# Side-chain substitutions in a nanobody modelled against an S4 domain protein

An arginine on a target loop, paired with an aspartate of the nanobody, is the most distinctive residue of this site. The target is an RNA-binding S4 domain-containing protein from a Flavobacteriales bacterium.

Target sequence: MRIDKFLWCVRLARTRSEATGFCSNGKVMIDDEIVKPSKMIYPNAVLKFKVNPIWRSFKIIEIPKSRVGAKLVNTLIIETTTQADLDLIHQIAQTNRENRSQGLKGRPTKKDRRDLDDWTN

Starting nanobody: QVQLVESGGGLVQAGGSLRLSCAASRSTVFVPHMGWYRQAPGKQRELVADIDFFGSANYADSVKGRFTIARDNAKNTAYLQMNSLKPEDTAVYYCNAAAMGGGYEDLWGQGTQVTVSS

Folding the sequences together gives this model.
């Protein structure tokens, strides 16, 4: 099965077109190589998504015949992101929360402008 | 267990603005997609807007140019800015998310009433 179809089948992408875009934009690796949407995949391959500052990692368990329901996704992929990377994400999130609660909230810099900050106020 | 925490909504006059927010209860969970559906009385639930983890958004034709969806991946939170509101935008708005945090889940919020008076 092509990787772009697989991403759609396991509900990591909402549409085939989105799945193709993830691959074309360099957001997807198979076995530590950035892949084209047409890359063929097999069981035991390692799928990674670029989720700054880390790559979230998944082991492919089984190749489905078609798009599956949400409850079946867990039979097809298992997250294998390292605990070190999960701890890093958790630490960054906790630090941001602590800074907000302690009144250490600076306004974002011009380069750090986030539309979301305007929305949380 | 991952939950969606919704806020925002309420009563506003036509032409006004509202902002909805929806947060996954754990920041370390992978959330491939987030979005809003709405349901008016006597109508079927319809997609309003959704956004993938990489920031690509889709909008219903009826809200294009008036609504903006964005997300903060560090907080696993999505925001729906609703501008130039019309009485036909009156509905219950439901947050929906795909979440991966000990397994894949399809999550729905409890819903938030938005009422636009003429």

All structures and outcomes here come from computation, and no affinity has been measured. Numbering runs sequentially along each chain rather than following an antibody scheme. Substitutions are always in the binder, and each mutant is built on and compared with the reference, the best design so far.

## 1. T28N

T28N makes the modelled interaction much weaker. In the reference, CDR1 Thr28 hydrogen-bonds through its backbone to target Arg56 and rests against Ile89 and His90 of a target helix. The mutant has no reliable pose. Asparagine lacks threonine's branching and methyl group, which may be what suits this partly nonpolar surface.

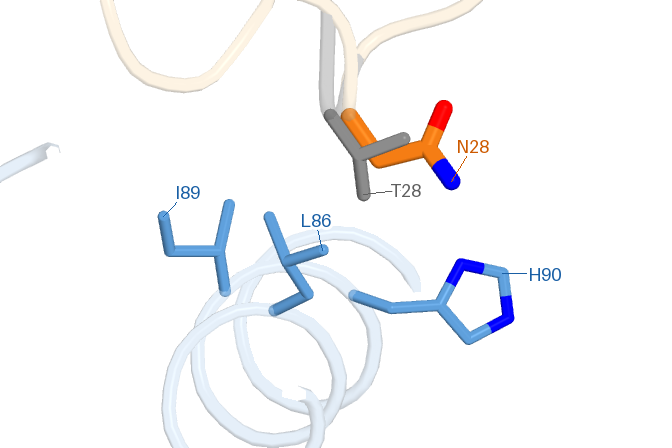
T28N overlaid on the earlier pose near target Leu86, Ile89 and His90, with the old side chain gray, the new one orange and target residues blue. Only one of the repeated predictions is pictured each time, with dashes for its possible hydrogen bonds; some don't hold up in repeat predictions, and the text doesn't count them.

## 2. S56R

S56R is predicted to weaken binding. CDR2 Ser56 has no stable target contact, whereas the arginine meets target Gln83 and forms a salt bridge with Asp87. These contacts belong to a different pose, so the new charge pair may come at the expense of the original fit.

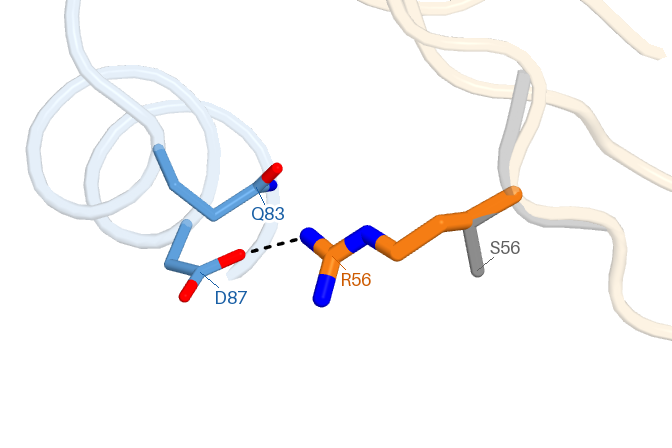
S56R with target Gln83 and Asp87, the old binder overlaid on the new pose.

## 3. D52N

With D52N, the modelled interface improves. CDR2 Asp52 lies against target Phe22 but close to the negative charge of Glu18. Asparagine keeps the Phe22 contact and both touches and hydrogen-bonds to Glu18. Replacing repulsion with a hydrogen bond probably outweighs the loss of two other contacts, from binder His33 to target Ala13 and from binder Asn58 to Glu18. This mutant becomes the reference.

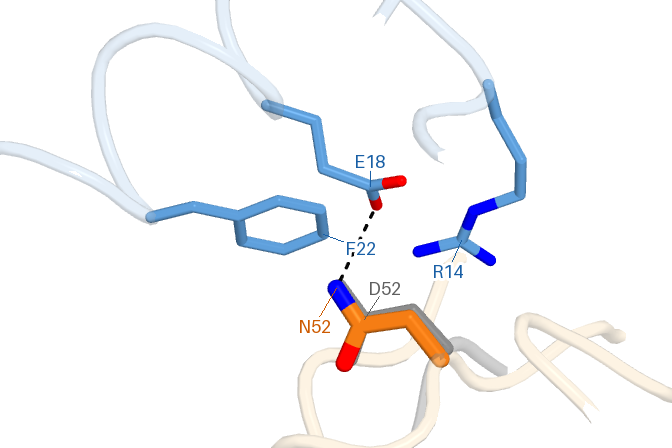
D52N with target Arg14, Glu18 and Phe22.

## 4. I51L

The modelled interface deteriorates sharply with I51L. CDR2 Ile51 only grazes target Arg14, and leucine makes no lasting contact. The pose shifts, binder Asp50 and Ser56 lose their backbone hydrogen bonds to Arg14, and binder Phe30 leaves target Val51. The branching of isoleucine may therefore help hold its neighbours in place.

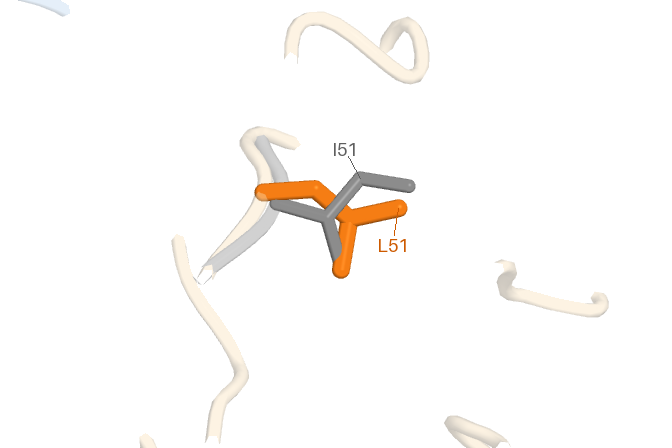
I51L with the old binder overlaid on the new pose and no target residue near enough to draw.

## 5. P32L, M100L and G102P

Together, P32L, M100L and G102P are predicted to weaken binding greatly. In the reference, CDR1 Pro32 touches target Leu12, CDR3 Met100 lies on target Phe58 and Ile77, and CDR3 Gly102 has no persistent partner. The mutant cannot be placed with confidence. Removing one proline and adding another could reshape both loops, but this comparison cannot single out a cause.

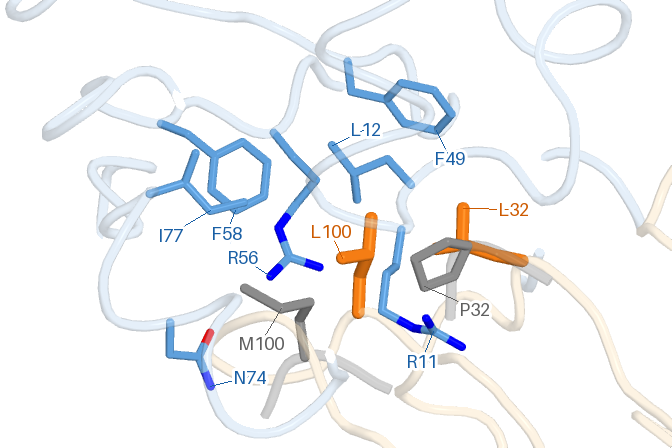
M100L and P32L with target residues including Leu12, Phe58 and Ile77.

## 6. S27G, T28Y and V29E

The combination of S27G, T28Y and V29E leaves the modelled interaction far weaker. In CDR1, Ser27 skims target Ile89, His90 and Ala93, and Val29 skims Arg56. Between them, Thr28 keeps its backbone bond to Arg56 and, in this reference, sits on target Leu86 and His90. The mutant yields no dependable pose. Added flexibility, bulk or charge could each be responsible.

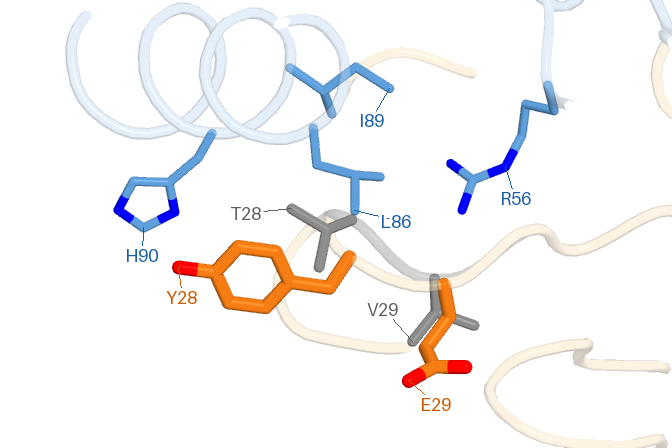
T28Y and V29E overlaid on the earlier pose near target Arg56, Leu86, Ile89 and His90.

## 7. G102P

G102P alone leaves predicted binding about the same, and it is not retained. Unlike glycine, the CDR3 proline makes a backbone hydrogen bond with target Asn74, and binder Tyr104 gains a bond to the backbone of target Arg11. Possibly offsetting these gains, binder Phe30 leaves target Val51, and binder Asp50 and Ser56 lose their backbone bonds to Arg14. This proline by itself does not account for mutant 5.

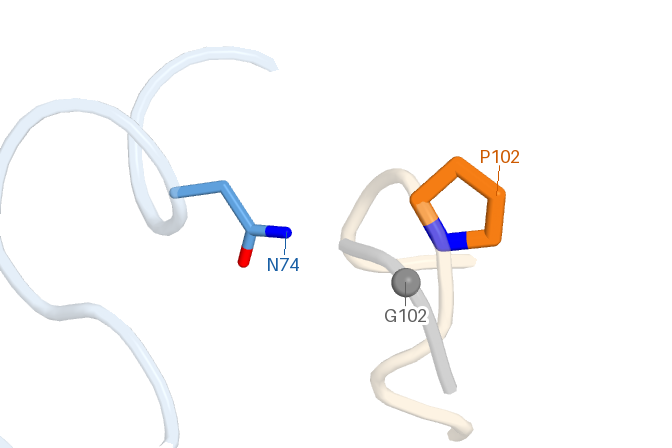
G102P beside target Asn74.

## 8. D50M

The modelled interaction becomes much weaker with D50M. CDR2 Asp50 lies against target Arg14, engaging it through a salt bridge and a backbone hydrogen bond. With methionine, no convincing pose emerges. A neutral side chain cannot balance the arginine's charge, which suggests that the salt bridge anchors the complex.

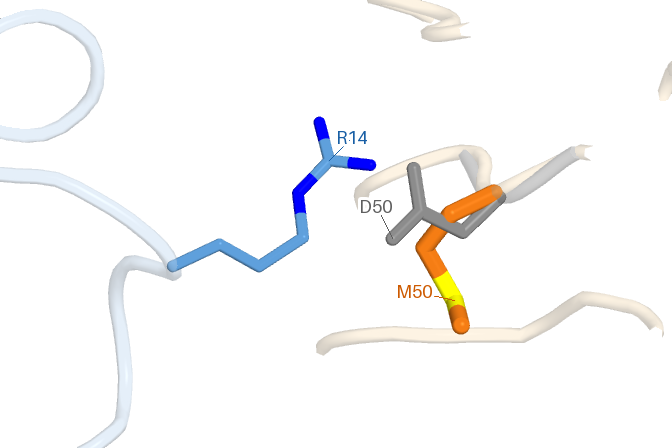
D50M overlaid on the earlier pose beside target Arg14.

## 9. S56G

S56G has little effect on the modelled interface, and the reference stands. CDR2 Ser56 has a backbone hydrogen bond to target Arg14 in this reference, while glycine has no regular contact. That bond appears dispensable.

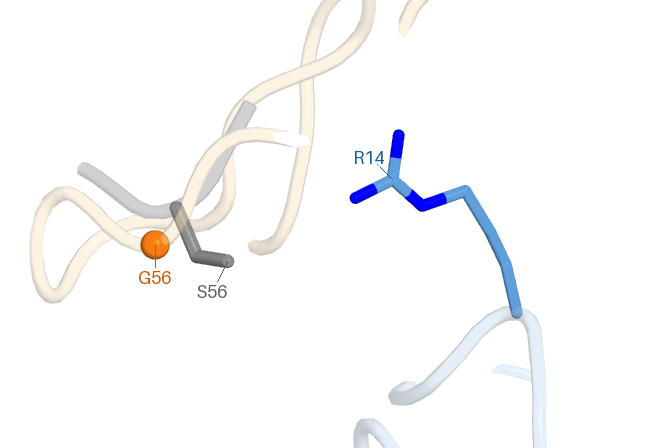
S56G beside target Arg14.

## 10. F53L

Predicted binding is essentially unchanged by F53L, which is not carried forward. CDR2 Phe53 contacts target Phe22, Phe49 and Val51. Leucine keeps the latter two, and neighbouring binder Phe54 picks up Phe49. This hydrophobic patch does not seem to need an aromatic ring at position 53.

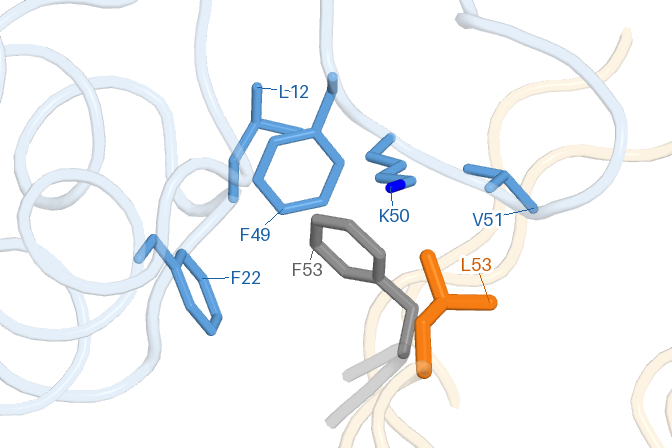
F53L with target residues including Phe22, Phe49 and Val51.

## 11. S56E

With S56E, the modelled interaction is about as strong as before, so serine stays. Glutamate preserves the backbone bond to target Arg14 but brings a like charge near target Glu18, and binder Phe30 loses contact with target Phe58. The tolerance of both glycine and glutamate suggests that the serine side chain contributes little.

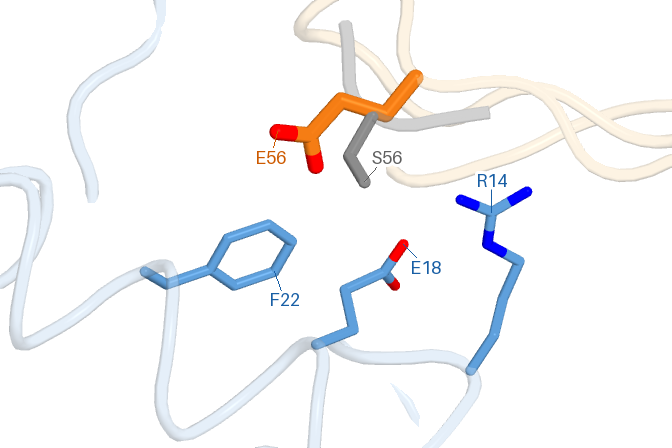
S56E with target Arg14, Glu18 and Phe22.

## 12. Y104W

Y104W is predicted to weaken binding. CDR3 Tyr104 nestles against target Arg11, Ala70 and Val73, with a backbone hydrogen bond to Asn74. Tryptophan keeps Val73 and Asn74 but exchanges Arg11 and Ala70 for Leu12. Binder Pro32 loses Leu12, and binder Asp50 loses its backbone bond to Arg14. The larger ring may fit poorly and crowd CDR1.

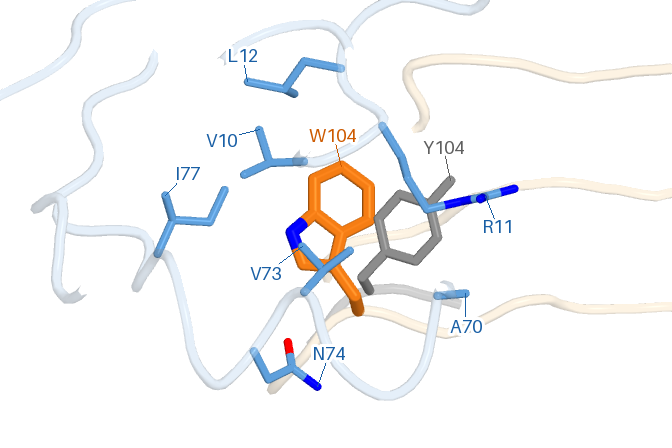
Y104W with target residues including Arg11, Leu12, Ala70, Val73 and Asn74.

## 13. Y104H

Y104H causes a large deterioration of the modelled interface. Histidine still reaches target Ala70 and Val73, but loses tyrosine's Arg11 contact and backbone bond to Asn74. Both replacements at this position give up Arg11, suggesting that tyrosine has the size and shape to span this surface.

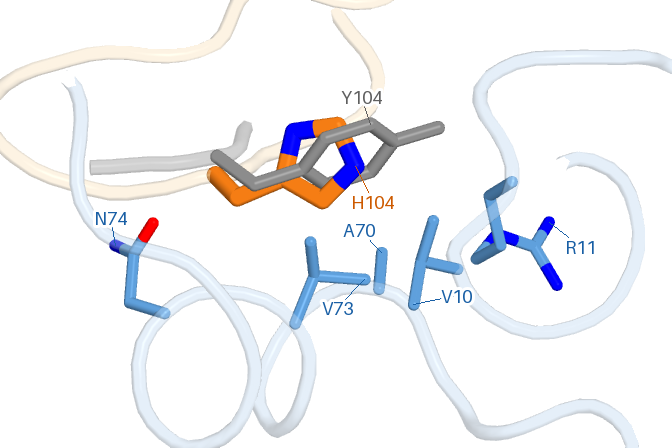
Y104H with target residues including Arg11, Ala70, Val73 and Asn74.

## 14. F53I

The modelled interaction gets stronger with F53I. Of phenylalanine's target partners, Phe22, Phe49 and Val51, isoleucine keeps only Val51, while binder Phe54 gains Phe49. That gain also occurs with leucine, which brings no benefit, so the contacts do not explain the improvement. F53I joins D52N in the new reference.

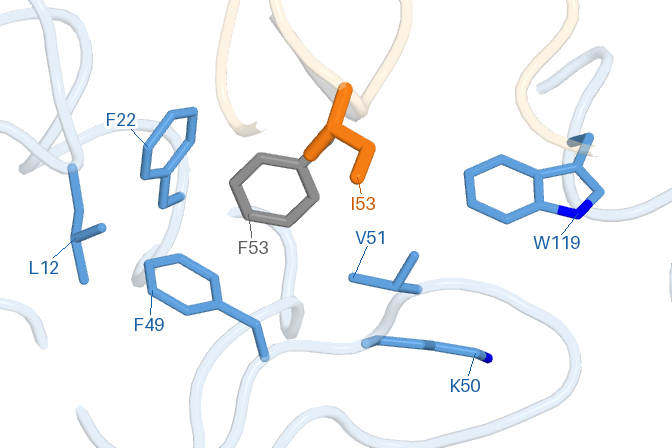
F53I with target residues including Phe22, Phe49 and Val51.

## 15. P32L, I53L and M100L

P32L, I53L and M100L together are predicted to strengthen binding. Binder Leu32 keeps proline's contact with target Leu12, Leu53 adds target Phe49 to Val51, and Leu100 holds target Phe58 but releases Ile77.

The pose shifts, bringing binder Phe54 onto target Val28, and framework residues Asn73 and Lys75 onto target Val51 and Asn96, respectively. Binder His33 loses a hydrogen bond to the target Arg11 backbone, while binder Asp50 loses its packing against Arg14 and Ser56 its backbone bond there.

Better overall hydrophobic fit is a plausible explanation, though no single substitution can be credited. P32L and M100L also occur in mutant 5, so their effect seems to depend on the accompanying residues. All three substitutions enter the reference.

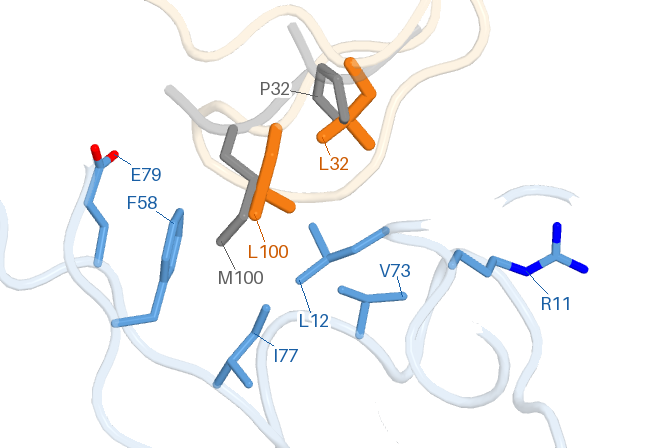
M100L and P32L with target residues including Leu12, Phe58 and Ile77.

## 16. L32H, L100E and Y104F

With L32H, L100E and Y104F, the modelled interface deteriorates severely. In the reference, binder Leu32 contacts target Leu12, Leu100 contacts Phe58, and Tyr104 contacts Arg11, Ala70 and Val73. The mutant has no trustworthy pose. Placing polar or charged groups against hydrophobic partners is a likely cost, but it cannot be separated from losing the tyrosine hydroxyl.

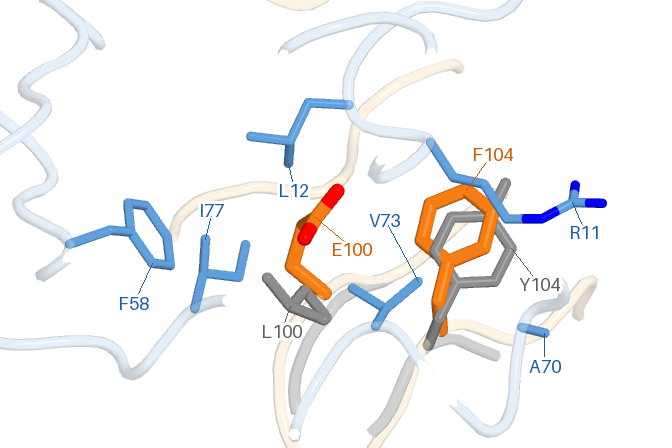
Y104F and L100E overlaid on the earlier pose near target residues including Arg11, Phe58, Ala70 and Val73.

## 17. H33Y, L53I and G103T

H33Y, L53I and G103T make the modelled interaction far weaker. CDR1 Tyr33 lies on target Arg14 as histidine does, CDR3 Thr103 only brushes target Asn74 as glycine does, and Ile53 keeps target Val51 but loses Phe49. The pose shifts, breaking contacts from binder Phe54 to target Val28 and binder Asn73 to Val51, along with the backbone bond from binder Gly102 to Asn74. Isoleucine is favorable in mutant 14, so the added bulk at 33 or 103, or the changed context, may be responsible.

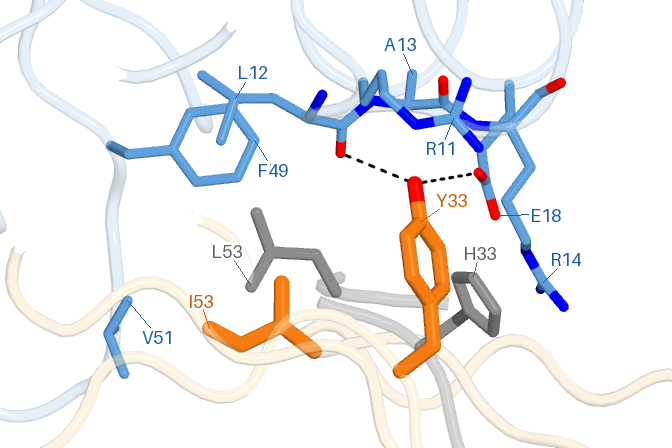
L53I and H33Y with target residues including Arg14, Phe49 and Val51.

## What the target favors

The best design is mutant 15, which differs from the start by P32L, D52N, F53L and M100L. Its interface is modelled with confidence, and its predicted binding is far stronger than that of the starting nanobody.

Final nanobody: QVQLVESGGGLVQAGGSLRLSCAASRSTVFVLHMGWYRQAPGKQRELVADINLFGSANYADSVKGRFTIARDNAKNTAYLQMNSLKPEDTAVYYCNAAALGGGYEDLWGQGTQVTVSS

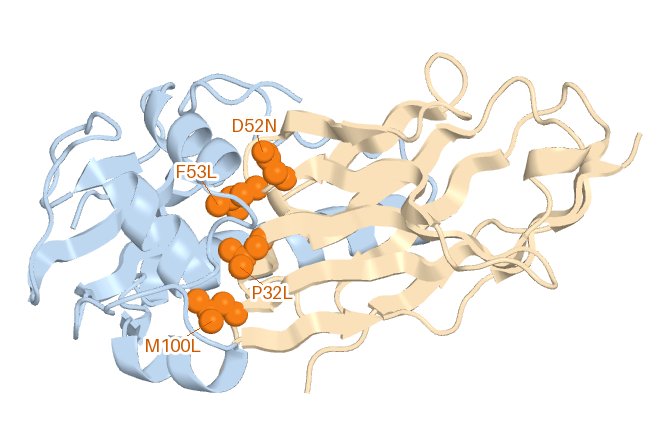
The final complex, with the target pale blue, the binder pale orange and side chains that differ from the start as orange spheres.

The predictions favor matching the target's charges individually: an acidic binder Asp50 for target Arg14, and a neutral hydrogen-bonding Asn52 for target Glu18. They favor nonpolar side chains over the hydrophobic surface, where binder Phe30, Leu53, Phe54 and Leu100 together cover target Phe22, Val28, Phe49, Val51 and Phe58, and binder Leu32 meets target Leu12. The leucines are supported as a set, and Phe30 and Phe54 by their contacts alone. On either flank, the models prefer binder Thr28 beside target Arg56 and Leu86, and binder Tyr104 against target Arg11, Ala70 and Val73. Binder Ile51 is worth keeping despite its minimal contact.

The predictions disfavor methionine at binder position 50, a negative charge at 52, leucine at 51, asparagine at 28, and tryptophan or histidine at 104. Position 56 accepts glycine or glutamate, but arginine there is best avoided. Polar replacements at 32 and 100 and bulkier ones at 33 and 103 also warrant caution, although they are tested only in combinations.